The target is the MlaB component of the Mla ABC-type transporter from Acidobacteriaceae.

Target sequence: MLKIERSSDGNVTTLHLIGRLQEEHIPELIREIEKSGSVIQISMAEVDLVDLAGIRFLARCRSEGIPLLNSSQYITEWIDKELL

Starting minibinder sequence: SSEEEEELLREAEEFVLSLLAFADLNAGRSDAEGARKEAREALVAFIEEAAERVARSGGGRSSARRLVRSVRRIAARRNPTLYRQLEKIERRYA

The two are predicted to dock like this:
């Protein structure tokens, strides 16, 4: 189960991911990213698990300049490895 | 229901396979031990939750045991620590 909550400070939109990110959630996350008319960032503070497809997607997001906030140590390490 | 149980099994299998891929990438690295432990603990917590949800469903405890056994078998010979943790969970539903 993944929930996506949106917040904005008027300048930056934050997508808050809550739960477990799997391949099946990527289309919805893409739609939420594309909806943003402002600078966007992704909060990982409440993400427990990410599957391989999710890691690859997040790696692409980060490489395109979307900040990933509060990623756990293992998610951060995995994204770093996937980019090498 | 049977659909929920099948979805939980698919999710569990996907996350176990994903964790094994992550562990293989970091095999032998002492500086990655914390990350491997964190990932394993997050996965174990999810498997415990999934097994409990299945146990409360129509399939009961035997369905929960089968879910855990299926993912334990994926971990066999690939991740002894994860295998042992899953074995403990499986025994809860004996």
């Amino acid at each position: 189960m993944l929930k996506i909550e949106r917040s904005s400070d008027g300048n930056v939109t934050t997508l808050h991911l809550i739960g477990r990110l799997q391949e099946e959630h990527i289309p919805e996350l893409i739609r939420e990213i594309e909806k943003s008319g402002s600078v966007i960032q992704i909060s990982m503070a409440e993400v427990d698990l990410v599957d391989l497809a999710g890691i690859r997607f997040l790696a692409r997001c980060r490489s395109e300049g979307i900040p990933l906030l509060n990623s756990s140590q293992y998610i951060t390490e995995w994204i770093d490895k996937e980019l090498l | 229901s049977s659909e929920e149980e099948e979805e939980l099994l698919r999710e569990a299998e996907e996350f176990v396979l994903s964790l094994l891929a992550f562990a293989d990438l970091n095999a032998g690295r002492s500086d990655a031990e914390g990350a491997r432990k964190e990932a394993r603990e997050a996965l174990v917590a999810f498997i415990e939750e999934a097994a409990e949800r299945v146990a409360r469903s129509g399939g009961g405890r035997s369905s929960a045991r089968r879910l855990v056994r299926s993912v334990r078998r994926i971990a066999a010979r690939r991740n002894p620590t994860l295998y042992r943790q899953l074995e403990k969970i499986e025994r809860r539903y004996a």

All structures and binding outcomes here are computed predictions, with no experimental measurements behind them.

Is binding lost with L to D at position 25, A to Q at 35 and F to E at 46? The binder's L25 grazes target W78 and K81, its A35 rests on target Q73 and Y74, and its F46 lies against target R20 and L49.

Yes, predicted binding declines sharply, and the starting design remains the incumbent, the best so far. No reliable bound arrangement emerges. Putting charges in place of two hydrophobic side chains may be costly, but the three effects cannot be separated.

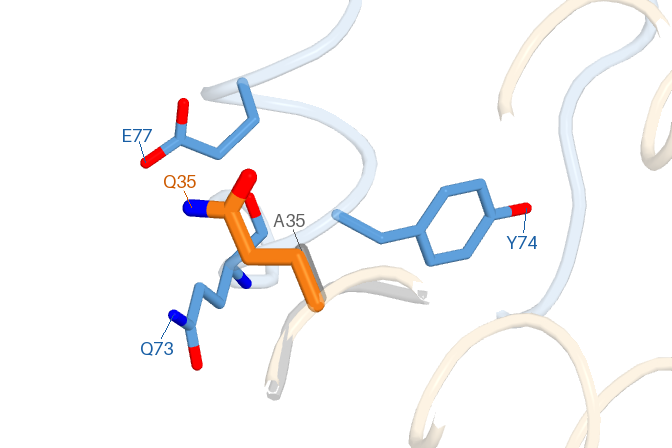
A to Q at position 35 is overlaid on the earlier pose near target Q73, Y74 and E77, with the old side chain gray, the new one orange and target residues blue. The close-ups each come from a single predicted structure, whose polar contacts are dashed; the description keeps to bonds found in a majority of the models.

Does the binder stick better with L to R at position 17, N to T at 26 and A to S at 32? Binder N26 just reaches target K81, while the other two have no lasting target contact.

Yes, predicted binding improves greatly, and this design becomes the incumbent. Binder S32 forms a hydrogen bond with target E77, and the binder's unchanged L25 settles against target K81. The new R17 and T26 make no consistent contact. The added hydroxyl, well suited to a carboxylate partner, is a plausible contributor, though it is not tested alone.

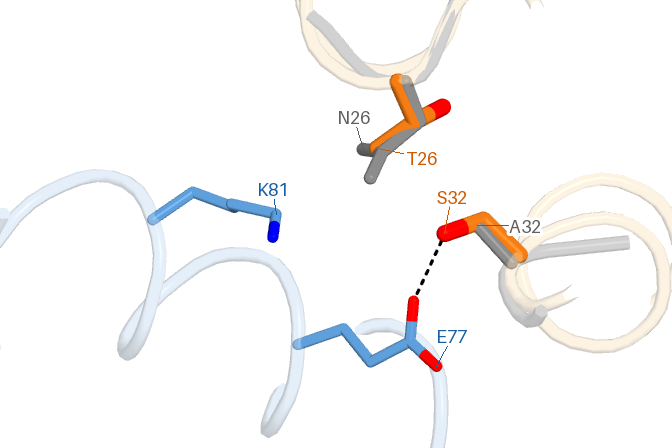
N to T at position 26 and A to S at 32 are shown with target E77 and K81.

Does A to N at position 35 improve, impair or maintain binding? In the incumbent, this second-helix alanine sits against target Q73, Y74 and E77.

It likely improves binding, by the prediction, and is carried forward. Binder N35 still touches target Q73 and Y74 and now hydrogen-bonds to E77. An amide donor beside this acid apparently outweighs the loss of a bond between binder E38 and the backbone of target Q73.

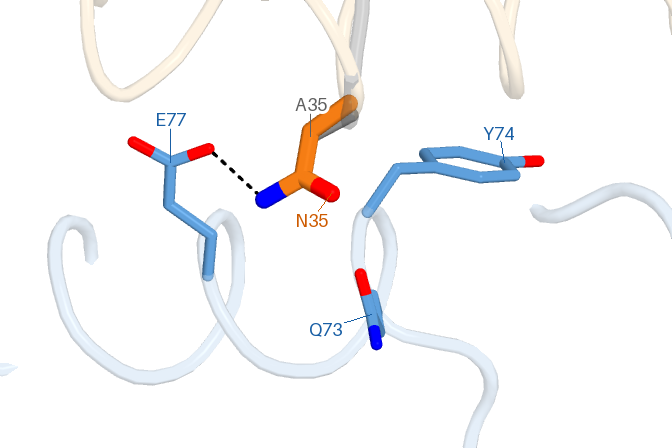
A to N at position 35 is shown with target Q73, Y74 and E77.

Is binding lost with F to I at position 46? This second-helix phenylalanine lies against target R20 and L49.

Yes, computed binding falls steeply, and the incumbent stays. The binder can no longer be placed with confidence. Isoleucine is also hydrophobic, so the likely issue is shape: a flat aromatic ring can reach across an arginine and a leucine in a way that a shorter, branched side chain cannot.

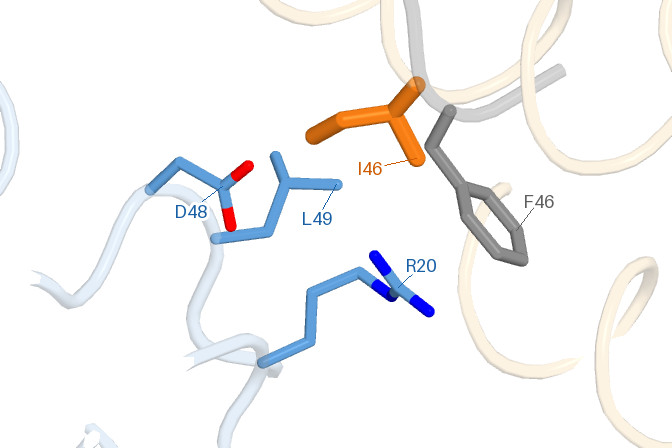
F to I at position 46 is overlaid on the earlier pose near target R20, D48 and L49.

Would the binder hold more tightly with E to S at position 14, S to A at 18, F to V at 22 and A to V at 39? Binder E14 and S18 both touch target D51, and the serine hydrogen-bonds to the backbone of target L52. Binder F22 meets target Y74, E77 and W78, and binder A39 touches the same tyrosine.

No, predicted binding is far worse, and the incumbent stands. There is no dependable pose to inspect. Losing the serine hydroxyl and the aromatic ring are both plausible causes.

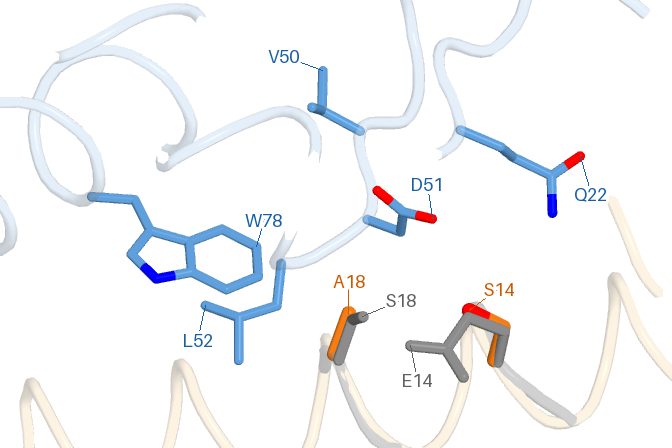
E to S at position 14 and S to A at 18 are overlaid on the earlier pose near target Q22, D51, L52 and W78.

Is binding improved, impaired or maintained by S to Q at position 32, E to N at 38 and L to F at 43? Binder S32 hydrogen-bonds to target E77. Binder E38 leans on target Y74 and bonds to its backbone and to target S72, while binder L43 brushes target L49.

It is predicted to be severely impaired, so none of these is kept. No convincing complex forms. Lengthening one polar side chain and shortening another may put their partners out of register, and the added ring may crowd its neighbors.

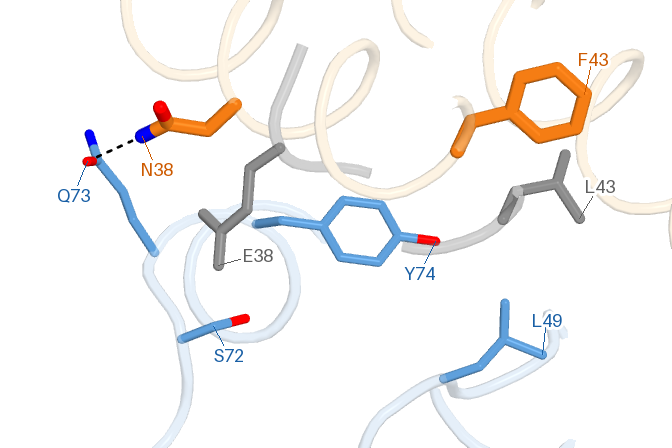
E to N at position 38 and L to F at 43 are shown with target L49, S72, Q73 and Y74.

Is binding lost with S to F at position 18, S to R at 32 and E to N at 38? The old residues hydrogen-bond, respectively, to the target's L52 backbone, to its E77, and to its S72 and the backbone of its Y74.

Yes, modelled binding drops heavily, leaving the incumbent in place. The pose becomes uncertain. Phenylalanine cannot supply serine's side-chain hydrogen bond and needs much more room, although either other substitution could also be responsible.

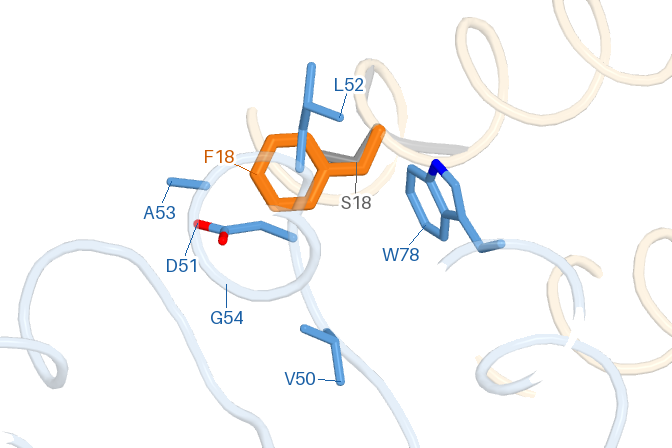
S to F at position 18 is overlaid on the earlier pose near target V50, D51, L52 and W78.

Do E to T at position 14, V to T at 44 and R to E at 66 make the binder stick better? Binder E14, on the first helix, lies against target D51, bringing two negative charges together. The other two have no regular target contact.

Yes, predicted binding improves, and all three enter the incumbent. Binder T14 still touches target D51, while the new T44 and E66 stay off the interface. Relief of charge repulsion is the likeliest explanation, though indirect effects from the other two remain possible.

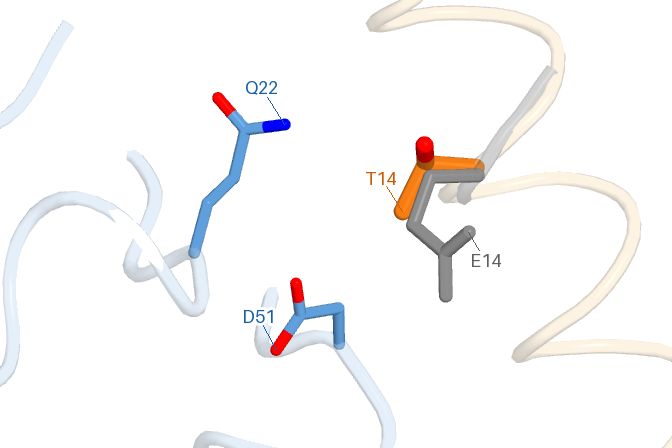
E to T at position 14 is shown with target Q22 and D51.

Would you expect A to V at position 12 to improve, impair or maintain binding? This first-helix alanine has no persistent contact with the target.

It likely maintains binding: the prediction is about the same, and the incumbent keeps its alanine. Valine does not engage the target either, which probably explains why its extra bulk matters little.

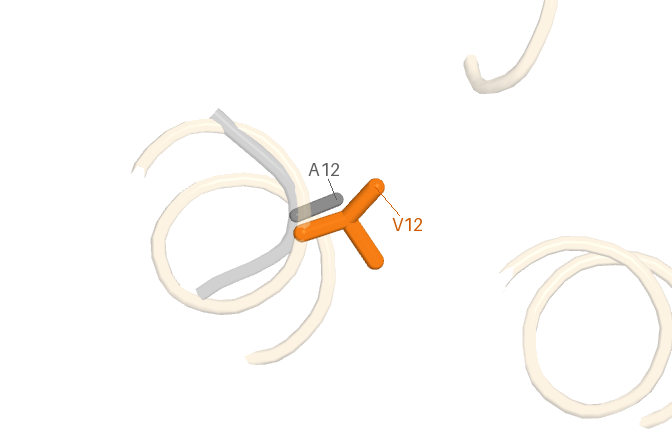
A to V at position 12 is shown, with no target residue near enough to draw.

Is binding lost with E to I at position 11, L to R at 25, E to R at 38 and L to I at 43? Binder E11 forms a salt bridge with target R20 and touches target Q22. Binder L25 rests on target K81, binder E38 bonds to target S72 and the Y74 backbone, and binder L43 skims target L49.

Yes, expected binding declines greatly, and the design is set aside. No trustworthy pose is found. An arginine beside target K81 could be repelled, and the charge reversal at position 38 could disrupt its hydrogen bonds.

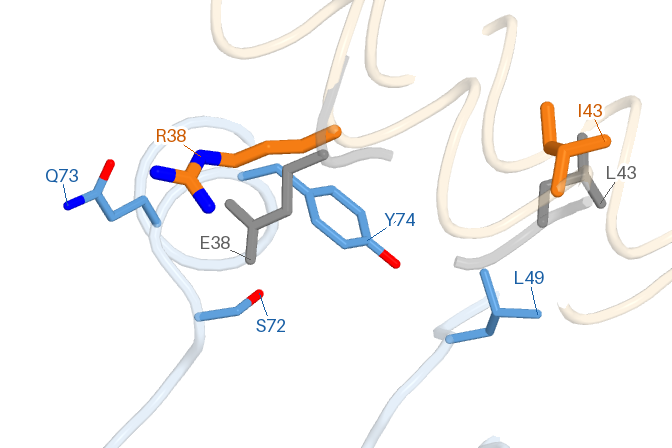
E to R at position 38 and L to I at 43 are overlaid on the earlier pose near target L49, S72, Q73 and Y74.

Does the binder grip better with E to V at position 11, F to N at 15 and A to N at 42? Binder E11 engages target R20 and Q22, binder F15 spans target R20, Q22, L49, V50 and D51, and binder A42 touches target L49.

No, predicted binding is worse, and the incumbent holds. Binder V11 loses the salt bridge and only grazes target Q22. Binder N15 hydrogen-bonds to that glutamine and touches target L49, while binder N42 bonds to target Y74 and the D48 backbone. Elsewhere, binder S18 gains contact with target L52, but binder E38 loses its bond to the target's Y74 backbone. The new polar bonds seem not to repay these losses and that of the ring's broad coverage.

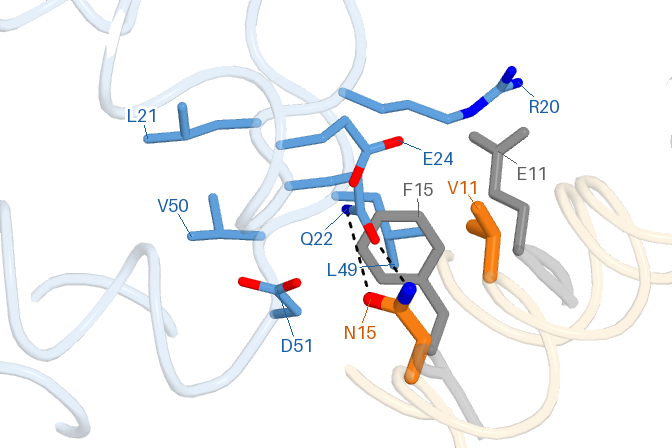
F to N at position 15 and E to V at 11 are shown with target R20, Q22, L49, V50 and D51.

Do E to F at position 11, F to V at 22 and N to L at 35 improve, impair or maintain binding? Binder E11 pairs with target R20, and binder F22 covers target Y74, E77 and W78. Binder N35 touches target Q73 and Y74 and bonds to E77.

They are predicted to impair it badly and are not kept. The binder finds no well-defined placement. Valine probably underfills the space beside the target's aromatic rings, and the other two substitutions remove polar partners for its charged residues.

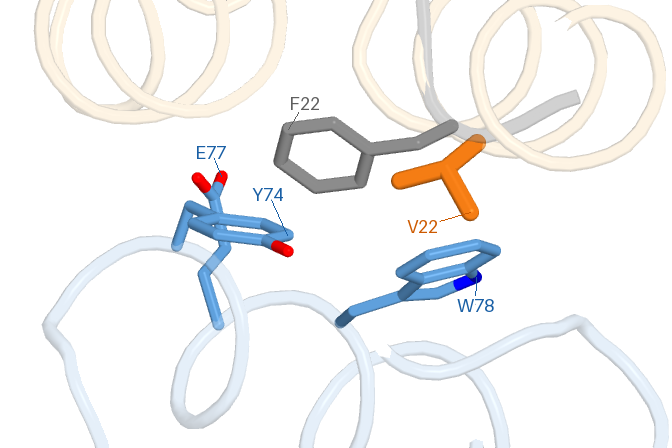
F to V at position 22 is overlaid on the earlier pose near target Y74, E77 and W78.

Is binding lost with L to I at position 19, A to L at 23, E to Q at 38 and Q to A at 85? Of these, only binder E38 consistently meets the target, lying against its Y74 and bonding to that residue's backbone and to target S72.

No, predicted binding is gained, and this design becomes the incumbent. Binder I19 now reaches target L49 and W78, and binder S18 nestles against target L52. Binder Q38 keeps both interactions with target Y74 but loses the one with S72, and the new L23 and A85 remain off the interface. The binder's E11 gives up its salt bridge with target R20, and its A42 leaves target L49. The hydrophobic contact at position 19 may outweigh these losses, but its share is not isolated.

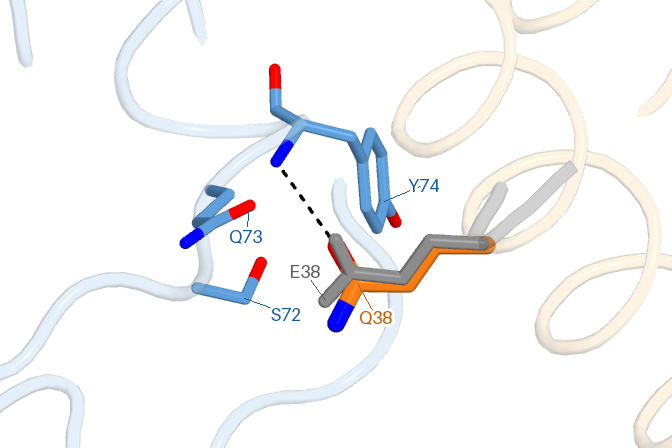
E to Q at position 38 is shown with target S72, Q73 and Y74.

In your view, does the binder stick better with E to R at position 11, S to I at 18 and N to F at 35? Binder E11 touches target Q22 near the like-charged E24. Binder S18 fits among target D51, L52 and W78, bonding to the leucine's backbone, and binder N35 bonds to target E77.

No, computed binding is much worse, and the incumbent is unchanged. No credible pose results. Arginine might suit target E24, but any benefit is probably overwhelmed by replacing two small hydrogen-bonding residues with bulkier nonpolar ones.

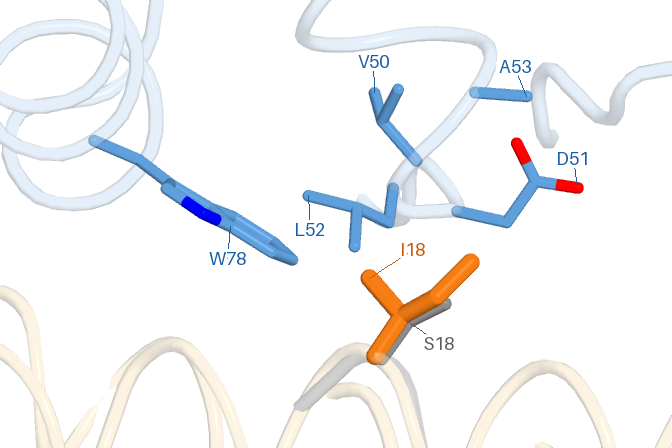
S to I at position 18 is overlaid on the earlier pose near target V50, D51, L52 and W78.

Will F to H at position 15, F to L at 22, S to N at 32 and Q to W at 38 improve, impair or maintain binding? Binder F15 covers target Q22, L49, V50 and D51, and binder F22 covers target Y74, E77 and W78. Binder S32 and Q38 bond to target E77 and the Y74 backbone, respectively.

The prediction is a large impairment, so the incumbent remains. The new contacts cannot be read with confidence. Losing both phenylalanines may weaken the hydrophobic center of the interface, and tryptophan may be too large beside target Y74.

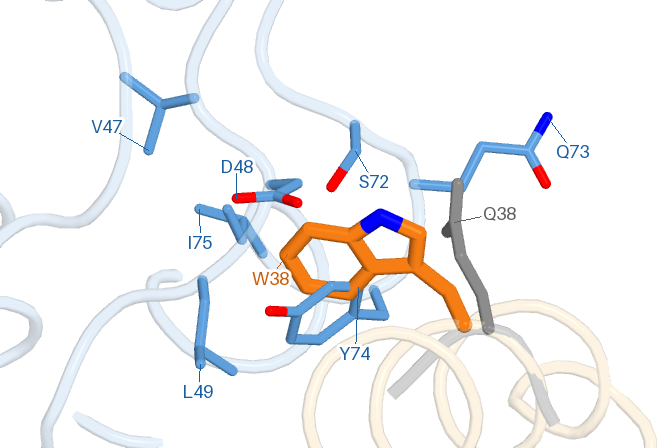
Q to W at position 38 is overlaid on the earlier pose near target D48, L49, S72, Q73 and Y74.

Is binding lost with S to L at position 18, F to L at 46 and E to Q at 49? Binder S18 bonds to the target's L52 backbone, binder F46 rests on target R20 and L49, and binder E49 forms a salt bridge with that arginine.

Yes, predicted binding declines sharply, and the design is not adopted. The binder takes a different pose, with its L18 against target I33, F57, R60, C61 and E64. Its L46 meets target E34, which its Q49 also brushes. The move suggests that together these substitutions spoil the fit at the original site.

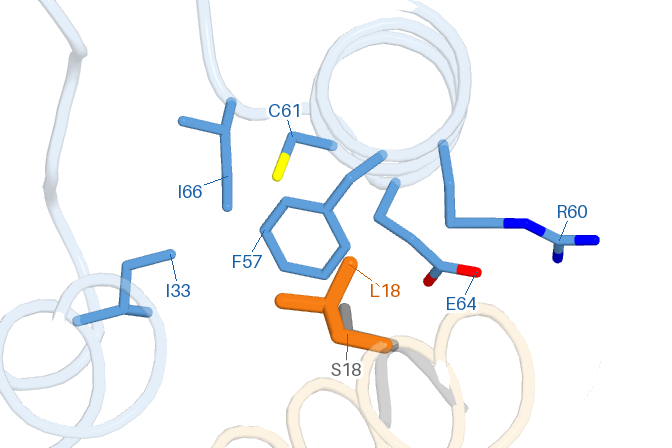
S to L at position 18 is shown with the old binder overlaid on the new pose, near target I33, F57, R60, C61 and E64.

The best design overall is the incumbent whose latest substitutions are at positions 19, 23, 38 and 85. It differs from the start by T14, R17, I19, L23, T26, S32, N35, Q38, T44, E66 and A85. Its predicted binding is far better, and its interface is modelled with confidence.

Final sequence: SSEEEEELLREAETFVRSILAFLDLTAGRSDSEGNRKQAREALTAFIEEAAERVARSGGGRSSARELVRSVRRIAARRNPTLYRALEKIERRYA

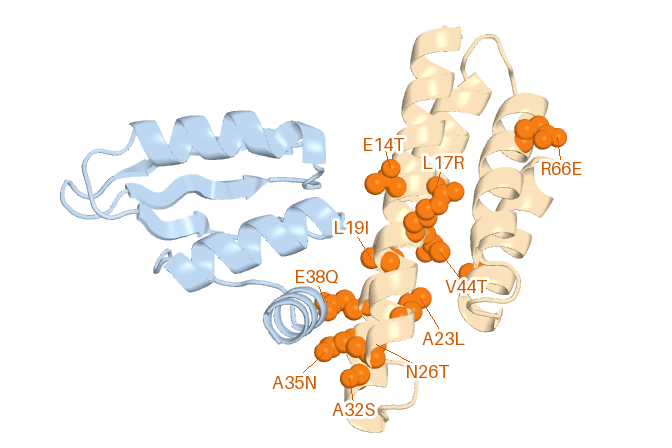
The whole final complex shows the target in pale blue and the binder in pale orange, with side chains that differ from the start as orange spheres.

On the binder's first helix, the predictions favor hydrophobic side chains around a small polar one. Binder F15 covers target Q22 and the L49 to D51 loop, binder I19 meets target L49 and W78, and binder F22 lies on target Y74, E77 and W78. Among them, binder S18 bonds to the target's L52 backbone. Every design replacing binder F15, S18 or F22 fares worse, though always with other substitutions present. A neutral threonine at position 14 appears to suit target D51 better than an acid does.

On the second helix, the predictions favor compact hydrogen-bond donors facing target E77, with serine at position 32 and asparagine at 35. Glutamine or glutamate at 38 reaches the target's Y74 backbone, while phenylalanine at 46 and glutamate at 49 engage target R20. The support is clearest for binder N35 and F46, since single substitutions test them. The predictions argue against bulky residues at positions 18 and 35, against shrinking the interface phenylalanines, and against trading their broad contact for extra hydrogen bonds.